# Designing a nanobody against SpaK

The target is SpaK, a type III secretion system chaperone from Burkholderiaceae.

Target sequence: MNVDVVTLVKESLDKMGCGSAIAGELDVHSPICIDFNAMPSMYVEAEGDKVTLWATLDYAGNAQLSRAASDLLEFMLPRGSEIFVCRRPLLSLVDDSLVLHARVEDDFLADADTFMKALEAFYEDLCGVFEILER

Starting nanobody, numbered sequentially along the chain: EVQLVESGGGLVQPGGSLRLSCAASGFTLSDYYNSWVRQAPGKGLEWIGRISIFGLTYYNPSLKSLVTISRDNSKNTLYLQMNSLRAEDTATYYCATSRTGTTDPGRFDYWGQGTTVTVSS

All structures and outcomes here are computed rather than measured, so real binding may differ.

## Binder loops CDR1 and CDR3

How does a mutant with L29F and Y33H in CDR1 and T103D in CDR3 compare with the starting nanobody?

Prediction: Binding is weaker, so the starting nanobody remains the reference, the best design so far and the parent of the next mutant. Binder Y33 hydrogen-bonds to target E120 and E124 and lies against Y123, while binder L29 and T103 make no lasting contact. The mutant cannot be placed reliably on SpaK, and no single mutation can be blamed.

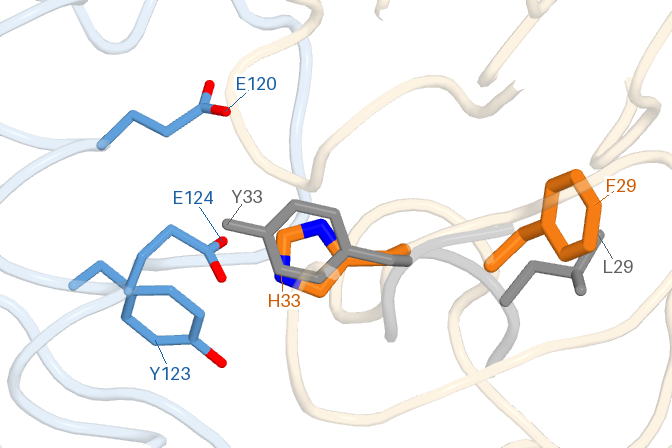
Y33H and L29F with target E120, Y123 and E124; old side chains are gray, new ones orange and target residues blue. Only one of the repeated predictions is pictured each time, with dashes for its possible hydrogen bonds; the text counts only contacts that most of the models share.

What follows from combining D31S in CDR1 with R99M and R107H in CDR3?

Prediction: Modelled binding weakens, and the reference stands. Binder D31 hydrogen-bonds to target N37, binder R99 grazes the surface around target M39 and F130, and binder R107 has no steady partner. Losing the aspartate's hydrogen bond may contribute, but the mutant's position is too uncertain to tell.

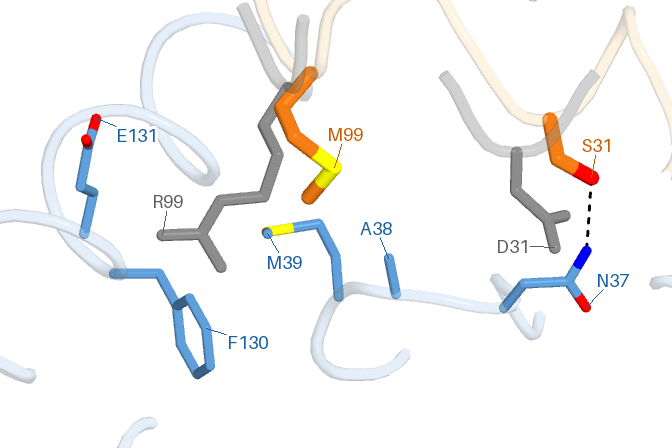
R99M and D31S with target N37, A38, M39, F130 and E131.

## CDR2 and the target's helices

How does CDR2 respond to R50Q, I53K and F54V together?

Prediction: Expected binding is much weaker, and the mutations are dropped. Binder R50 only brushes target E124, but binder I53 rests on target F36 and Y123, and binder F54 nestles among target M16, F36, L119, E120 and Y123. The mutant has no dependable placement, plausibly because it brings a charge to this largely hydrophobic pocket while removing a ring.

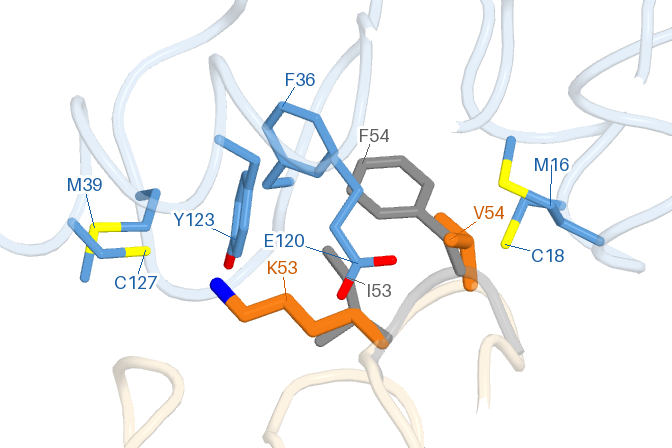
F54V and I53K, laid onto the earlier design's pose, with target M16, F36, E120 and Y123.

What does F54I do alone?

Prediction: Computed binding is far weaker, so binder F54 stays. Its contacts in the pocket give way to an uncertain docking position. Isoleucine is also hydrophobic, which suggests that a short, branched side chain cannot supply the reach and flat face of a ring.

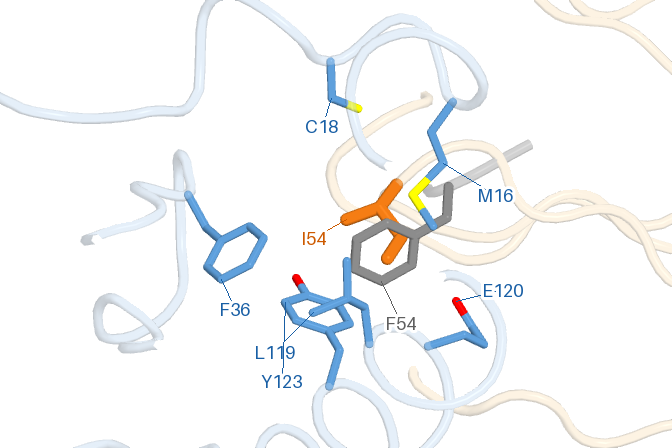
F54I with target M16, F36, L119, E120 and Y123.

What about F54M and L56Y in CDR2, with R107H in CDR3?

Prediction: The mutant is expected to bind much more weakly and is set aside. In the reference, binder F54 fills the pocket, binder L56 meets target M116 and E120, and binder R107 lacks a stable contact. No trustworthy complex emerges for the mutant. Flexible methionine may replace the ring poorly, though the other mutations could contribute.

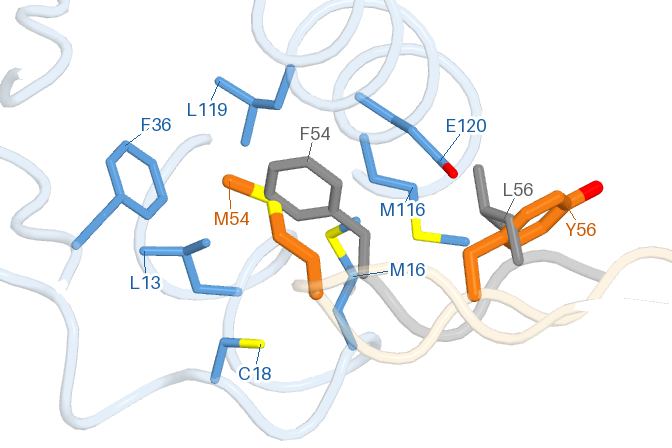
F54M and L56Y with target M16, F36, M116, L119 and E120.

## CDR3 beside target C127

What is the effect of T100N?

Prediction: Modelled binding is about the same, and the reference keeps T100. The threonine touches target C127, whereas asparagine finds no regular partner. Elsewhere, binder N73 gains a hydrogen bond to the backbone of target M16. Either the lost contact matters little or the new one offsets it.

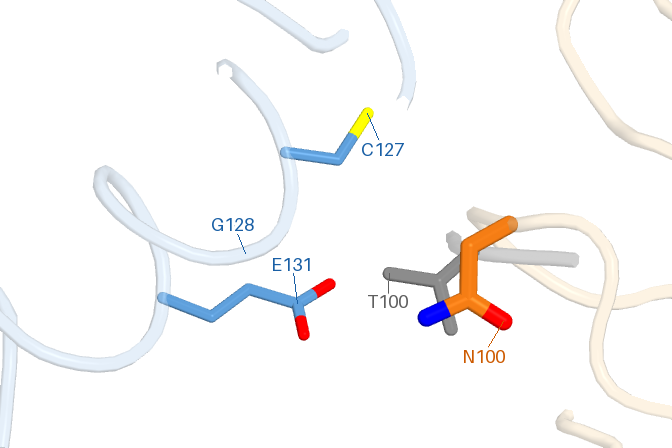
T100N with target C127, G128 and E131.

## CDR2 around target F36 and E120

How does the binder fare with F54W?

Prediction: Computed binding is stronger, and this mutant becomes the reference. Tryptophan keeps the phenylalanine's partners and also reaches target L13, so the larger ring system may fill the pocket more fully. Meanwhile, binder Y32 gains contact with target A38, and binder Y33 loses its hydrogen bond to target E124.

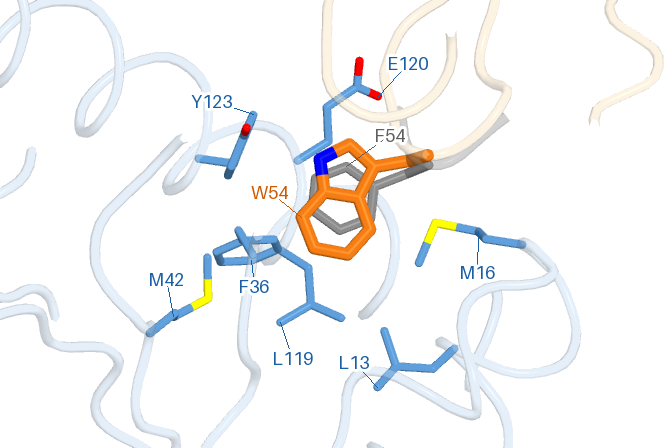
F54W with target L13, M16, F36, L119, E120 and Y123.

What happens next door with I53W?

Prediction: Expected binding becomes far weaker, so I53 is retained. Isoleucine fits against target F36 and Y123, but with tryptophan the binder has no well-defined position. The space beside these rings is probably too tight for so bulky a residue.

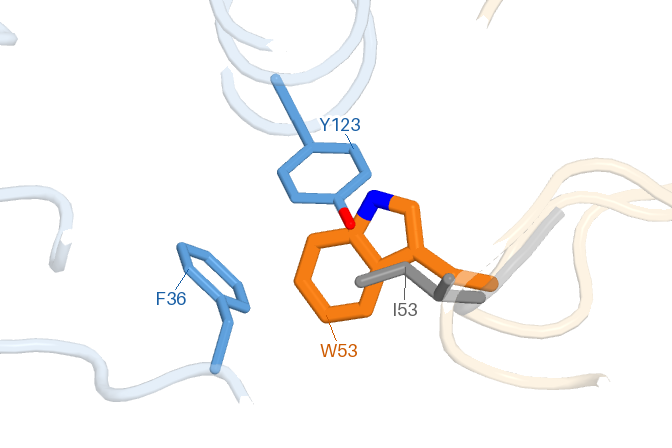
I53W with target F36 and Y123.

Further along CDR2, what does L56F change?

Prediction: Modelled binding strengthens, and F56 joins W54 in a new reference. Leucine by now touches only target E120, while phenylalanine spans M116, K117 and E120. Its broad ring plausibly covers the nonpolar portions of these long helical side chains. Binder R107 also gains a salt bridge with target E131.

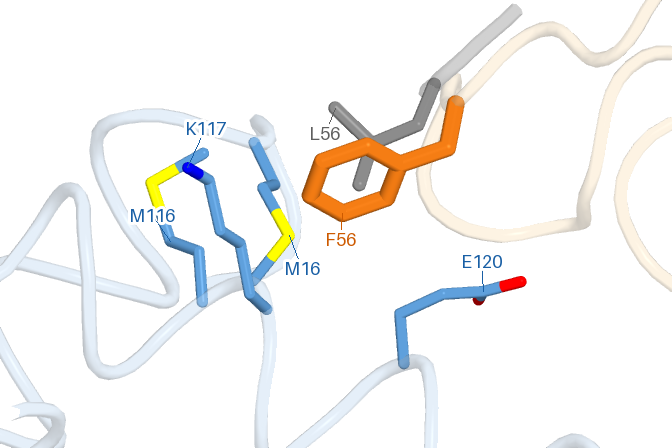
L56F with target M16, M116, K117 and E120.

## CDR3 beside target E131

How does T100S compare with the reference?

Prediction: Computed binding is essentially unchanged, and T100 stays. Threonine leans on target C127 and E131, while serine keeps the C127 contact and hydrogen-bonds to E131. Binder R107 loses its salt bridge to that same glutamate, so one polar interaction may simply replace another.

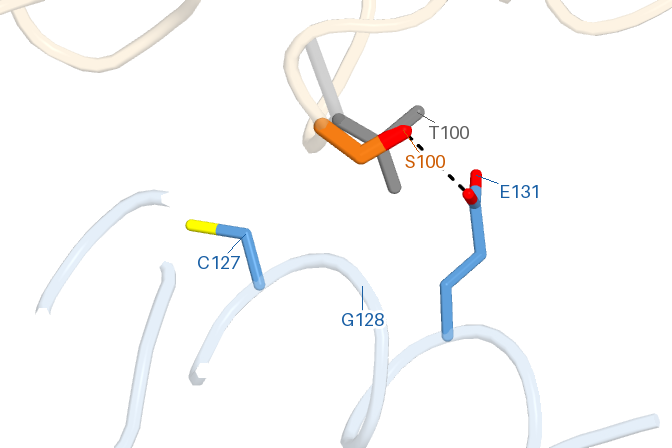
T100S with target C127, G128 and E131.

## Target Y123 and the F36 loop

What comes of I53V in CDR2?

Prediction: The mutant is modelled to bind more weakly and is not kept. Isoleucine touches target F36 and Y123, but valine, one carbon smaller, reaches only Y123. Together with I53W, this suggests a narrow size preference at binder position 53.

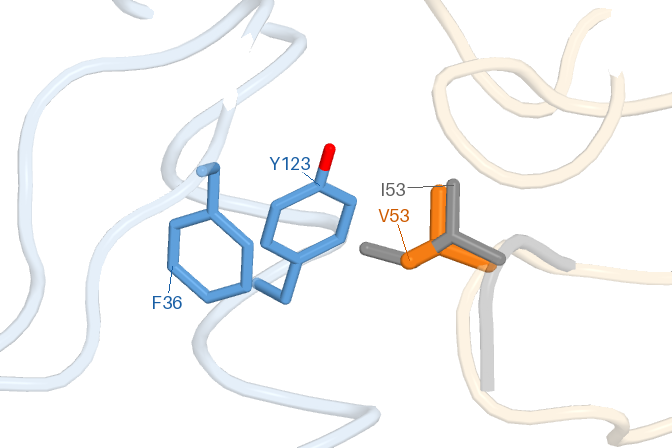
I53V with target F36 and Y123.

In CDR1, what does Y32G do?

Prediction: Weaker binding is expected, so Y32 remains. The tyrosine only skims target A38, and glycine makes no consistent contact. Neighboring binder Y33 also loses touch with target Y123, hinting that flexible glycine loosens a loop the tyrosine helps to shape.

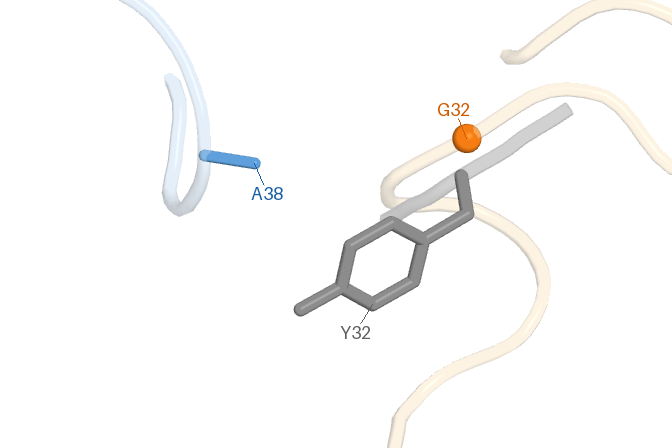
Y32G with target A38.

Back in CDR2, how does W54V turn out?

Prediction: Modelled binding is much weaker, leaving the reference as it is. Binder W54 contacts target L13, M16, F36, L119, E120 and Y123, and now also hydrogen-bonds to E120. The valine mutant cannot be positioned with confidence. As with isoleucine, a small branched residue probably leaves the pocket underfilled.

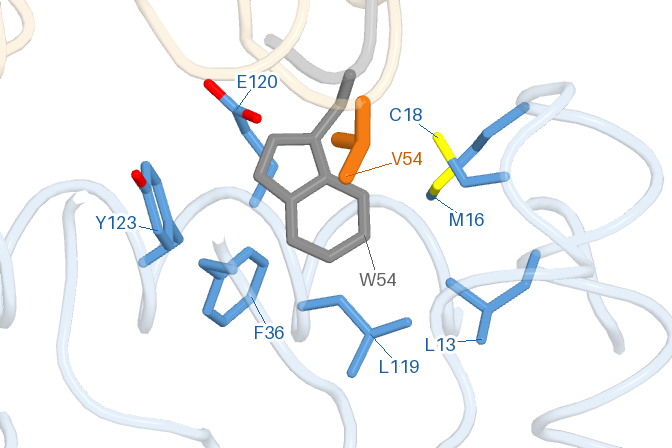
W54V with target L13, M16, F36, L119, E120 and Y123.

## Across the CDR loops

What results from I53V in CDR2 with T100S and R107A in CDR3?

Prediction: Computed binding weakens sharply, and the mutant is discarded. Binder V53 loses target F36, binder S100 keeps target C127 but not E131, and binder A107 gives up both the salt bridge to target E131 and a like-charge approach to target R135. The drop exceeds that of I53V alone, perhaps because both CDR3 positions now let go of E131.

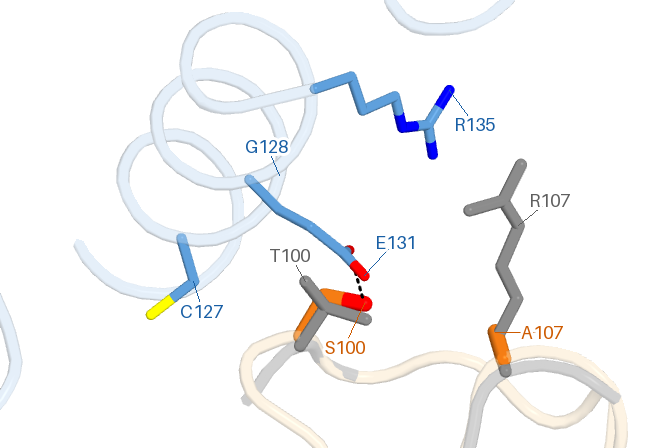
T100S and R107A with target C127, G128, E131 and R135.

How do Y33S, W54F and T100S, one in each CDR, act together?

Prediction: Expected binding is much stronger, and all three pass into the new reference. Binder S33 lacks the tyrosine's contact with target Y123. Binder F54 stays in the pocket, gaining target C18 while losing L13 and the hydrogen bond to E120. Binder S100 retains target C127 and E131, and binder R99 gains target A38.

These contacts do not explain so large a gain. T100S alone is neutral and tryptophan wins in an earlier setting, so the cause may be Y33S or the combination, but no mutant isolates it.

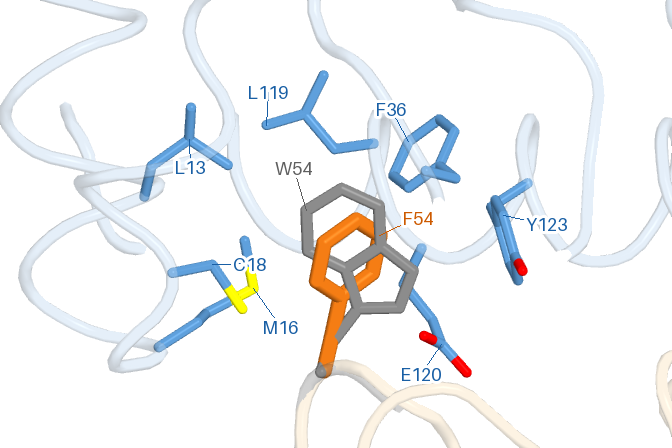
W54F with target L13, M16, C18, F36, L119, E120 and Y123.

What is the outcome of S52P and Y58E in CDR2 with R99N in CDR3?

Prediction: Far weaker binding is computed, and the reference holds. Binder S52 and Y58 hydrogen-bond to target E120, while binder R99 touches target A38 and forms a salt bridge with E134. The mutant's placement is unreliable. Proline lacks serine's hydroxyl, glutamate could repel E120, and asparagine cannot form a salt bridge, so any of them may contribute.

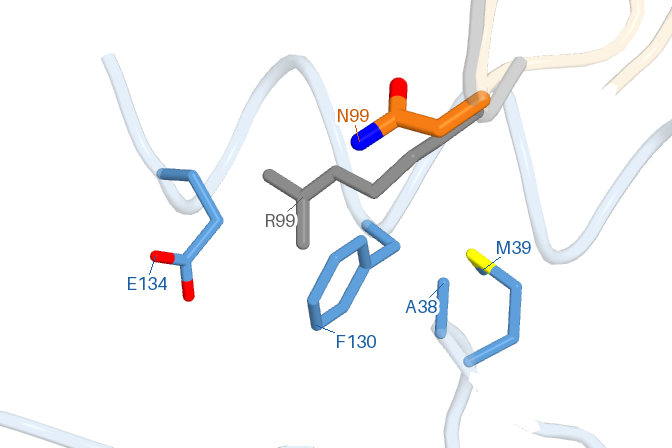
R99N with target A38, M39, F130 and E134.

## The whole interface

The best design overall carries Y33S, L56F and T100S, with position 54 back at phenylalanine. Its interface is confidently modelled, and its predicted binding is much stronger than that of the starting nanobody.

Final sequence: EVQLVESGGGLVQPGGSLRLSCAASGFTLSDYSNSWVRQAPGKGLEWIGRISIFGFTYYNPSLKSLVTISRDNSKNTLYLQMNSLRAEDTATYYCATSRSGTTDPGRFDYWGQGTTVTVSS

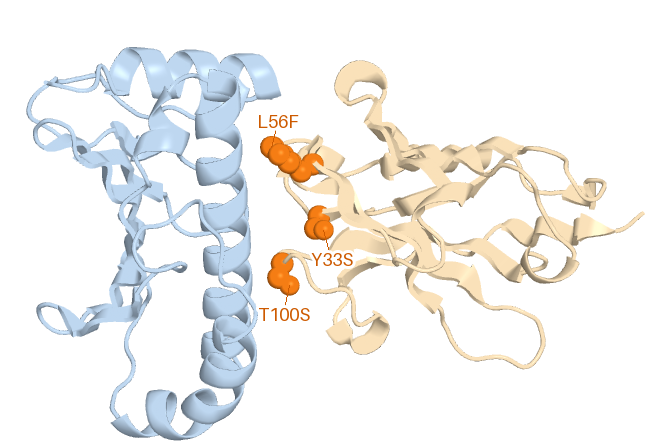
The final complex, with the target pale blue, the binder pale orange and side chains that differ from the start as orange spheres.

The predictions favor a hydrophobic center built on CDR2. Binder position 54 suits an aromatic ring, phenylalanine or tryptophan, in the pocket formed by target M16, F36, L119, E120 and Y123. Isoleucine at binder position 53 spans target F36 and Y123, and phenylalanine at 56 covers target M116, K117 and E120.

Around this center, the favored design offers hydrogen bonds and positive charges to a largely acidic surface. Binder S52 and Y58 bond to target E120, and binder D31 to target N37. Binder R50, R99 and R107 pair with target E124, E134 and E131, respectively. None of these polar binder residues is mutated alone, so their individual worth is uncertain. Binder position 100 accepts small polar residues, and serine at 33 does well in the combination tried.

The predictions argue against branched aliphatic residues at binder position 54, a smaller or much bulkier residue at 53, glycine at 32, and combinations that strip away the partners of the target's glutamates.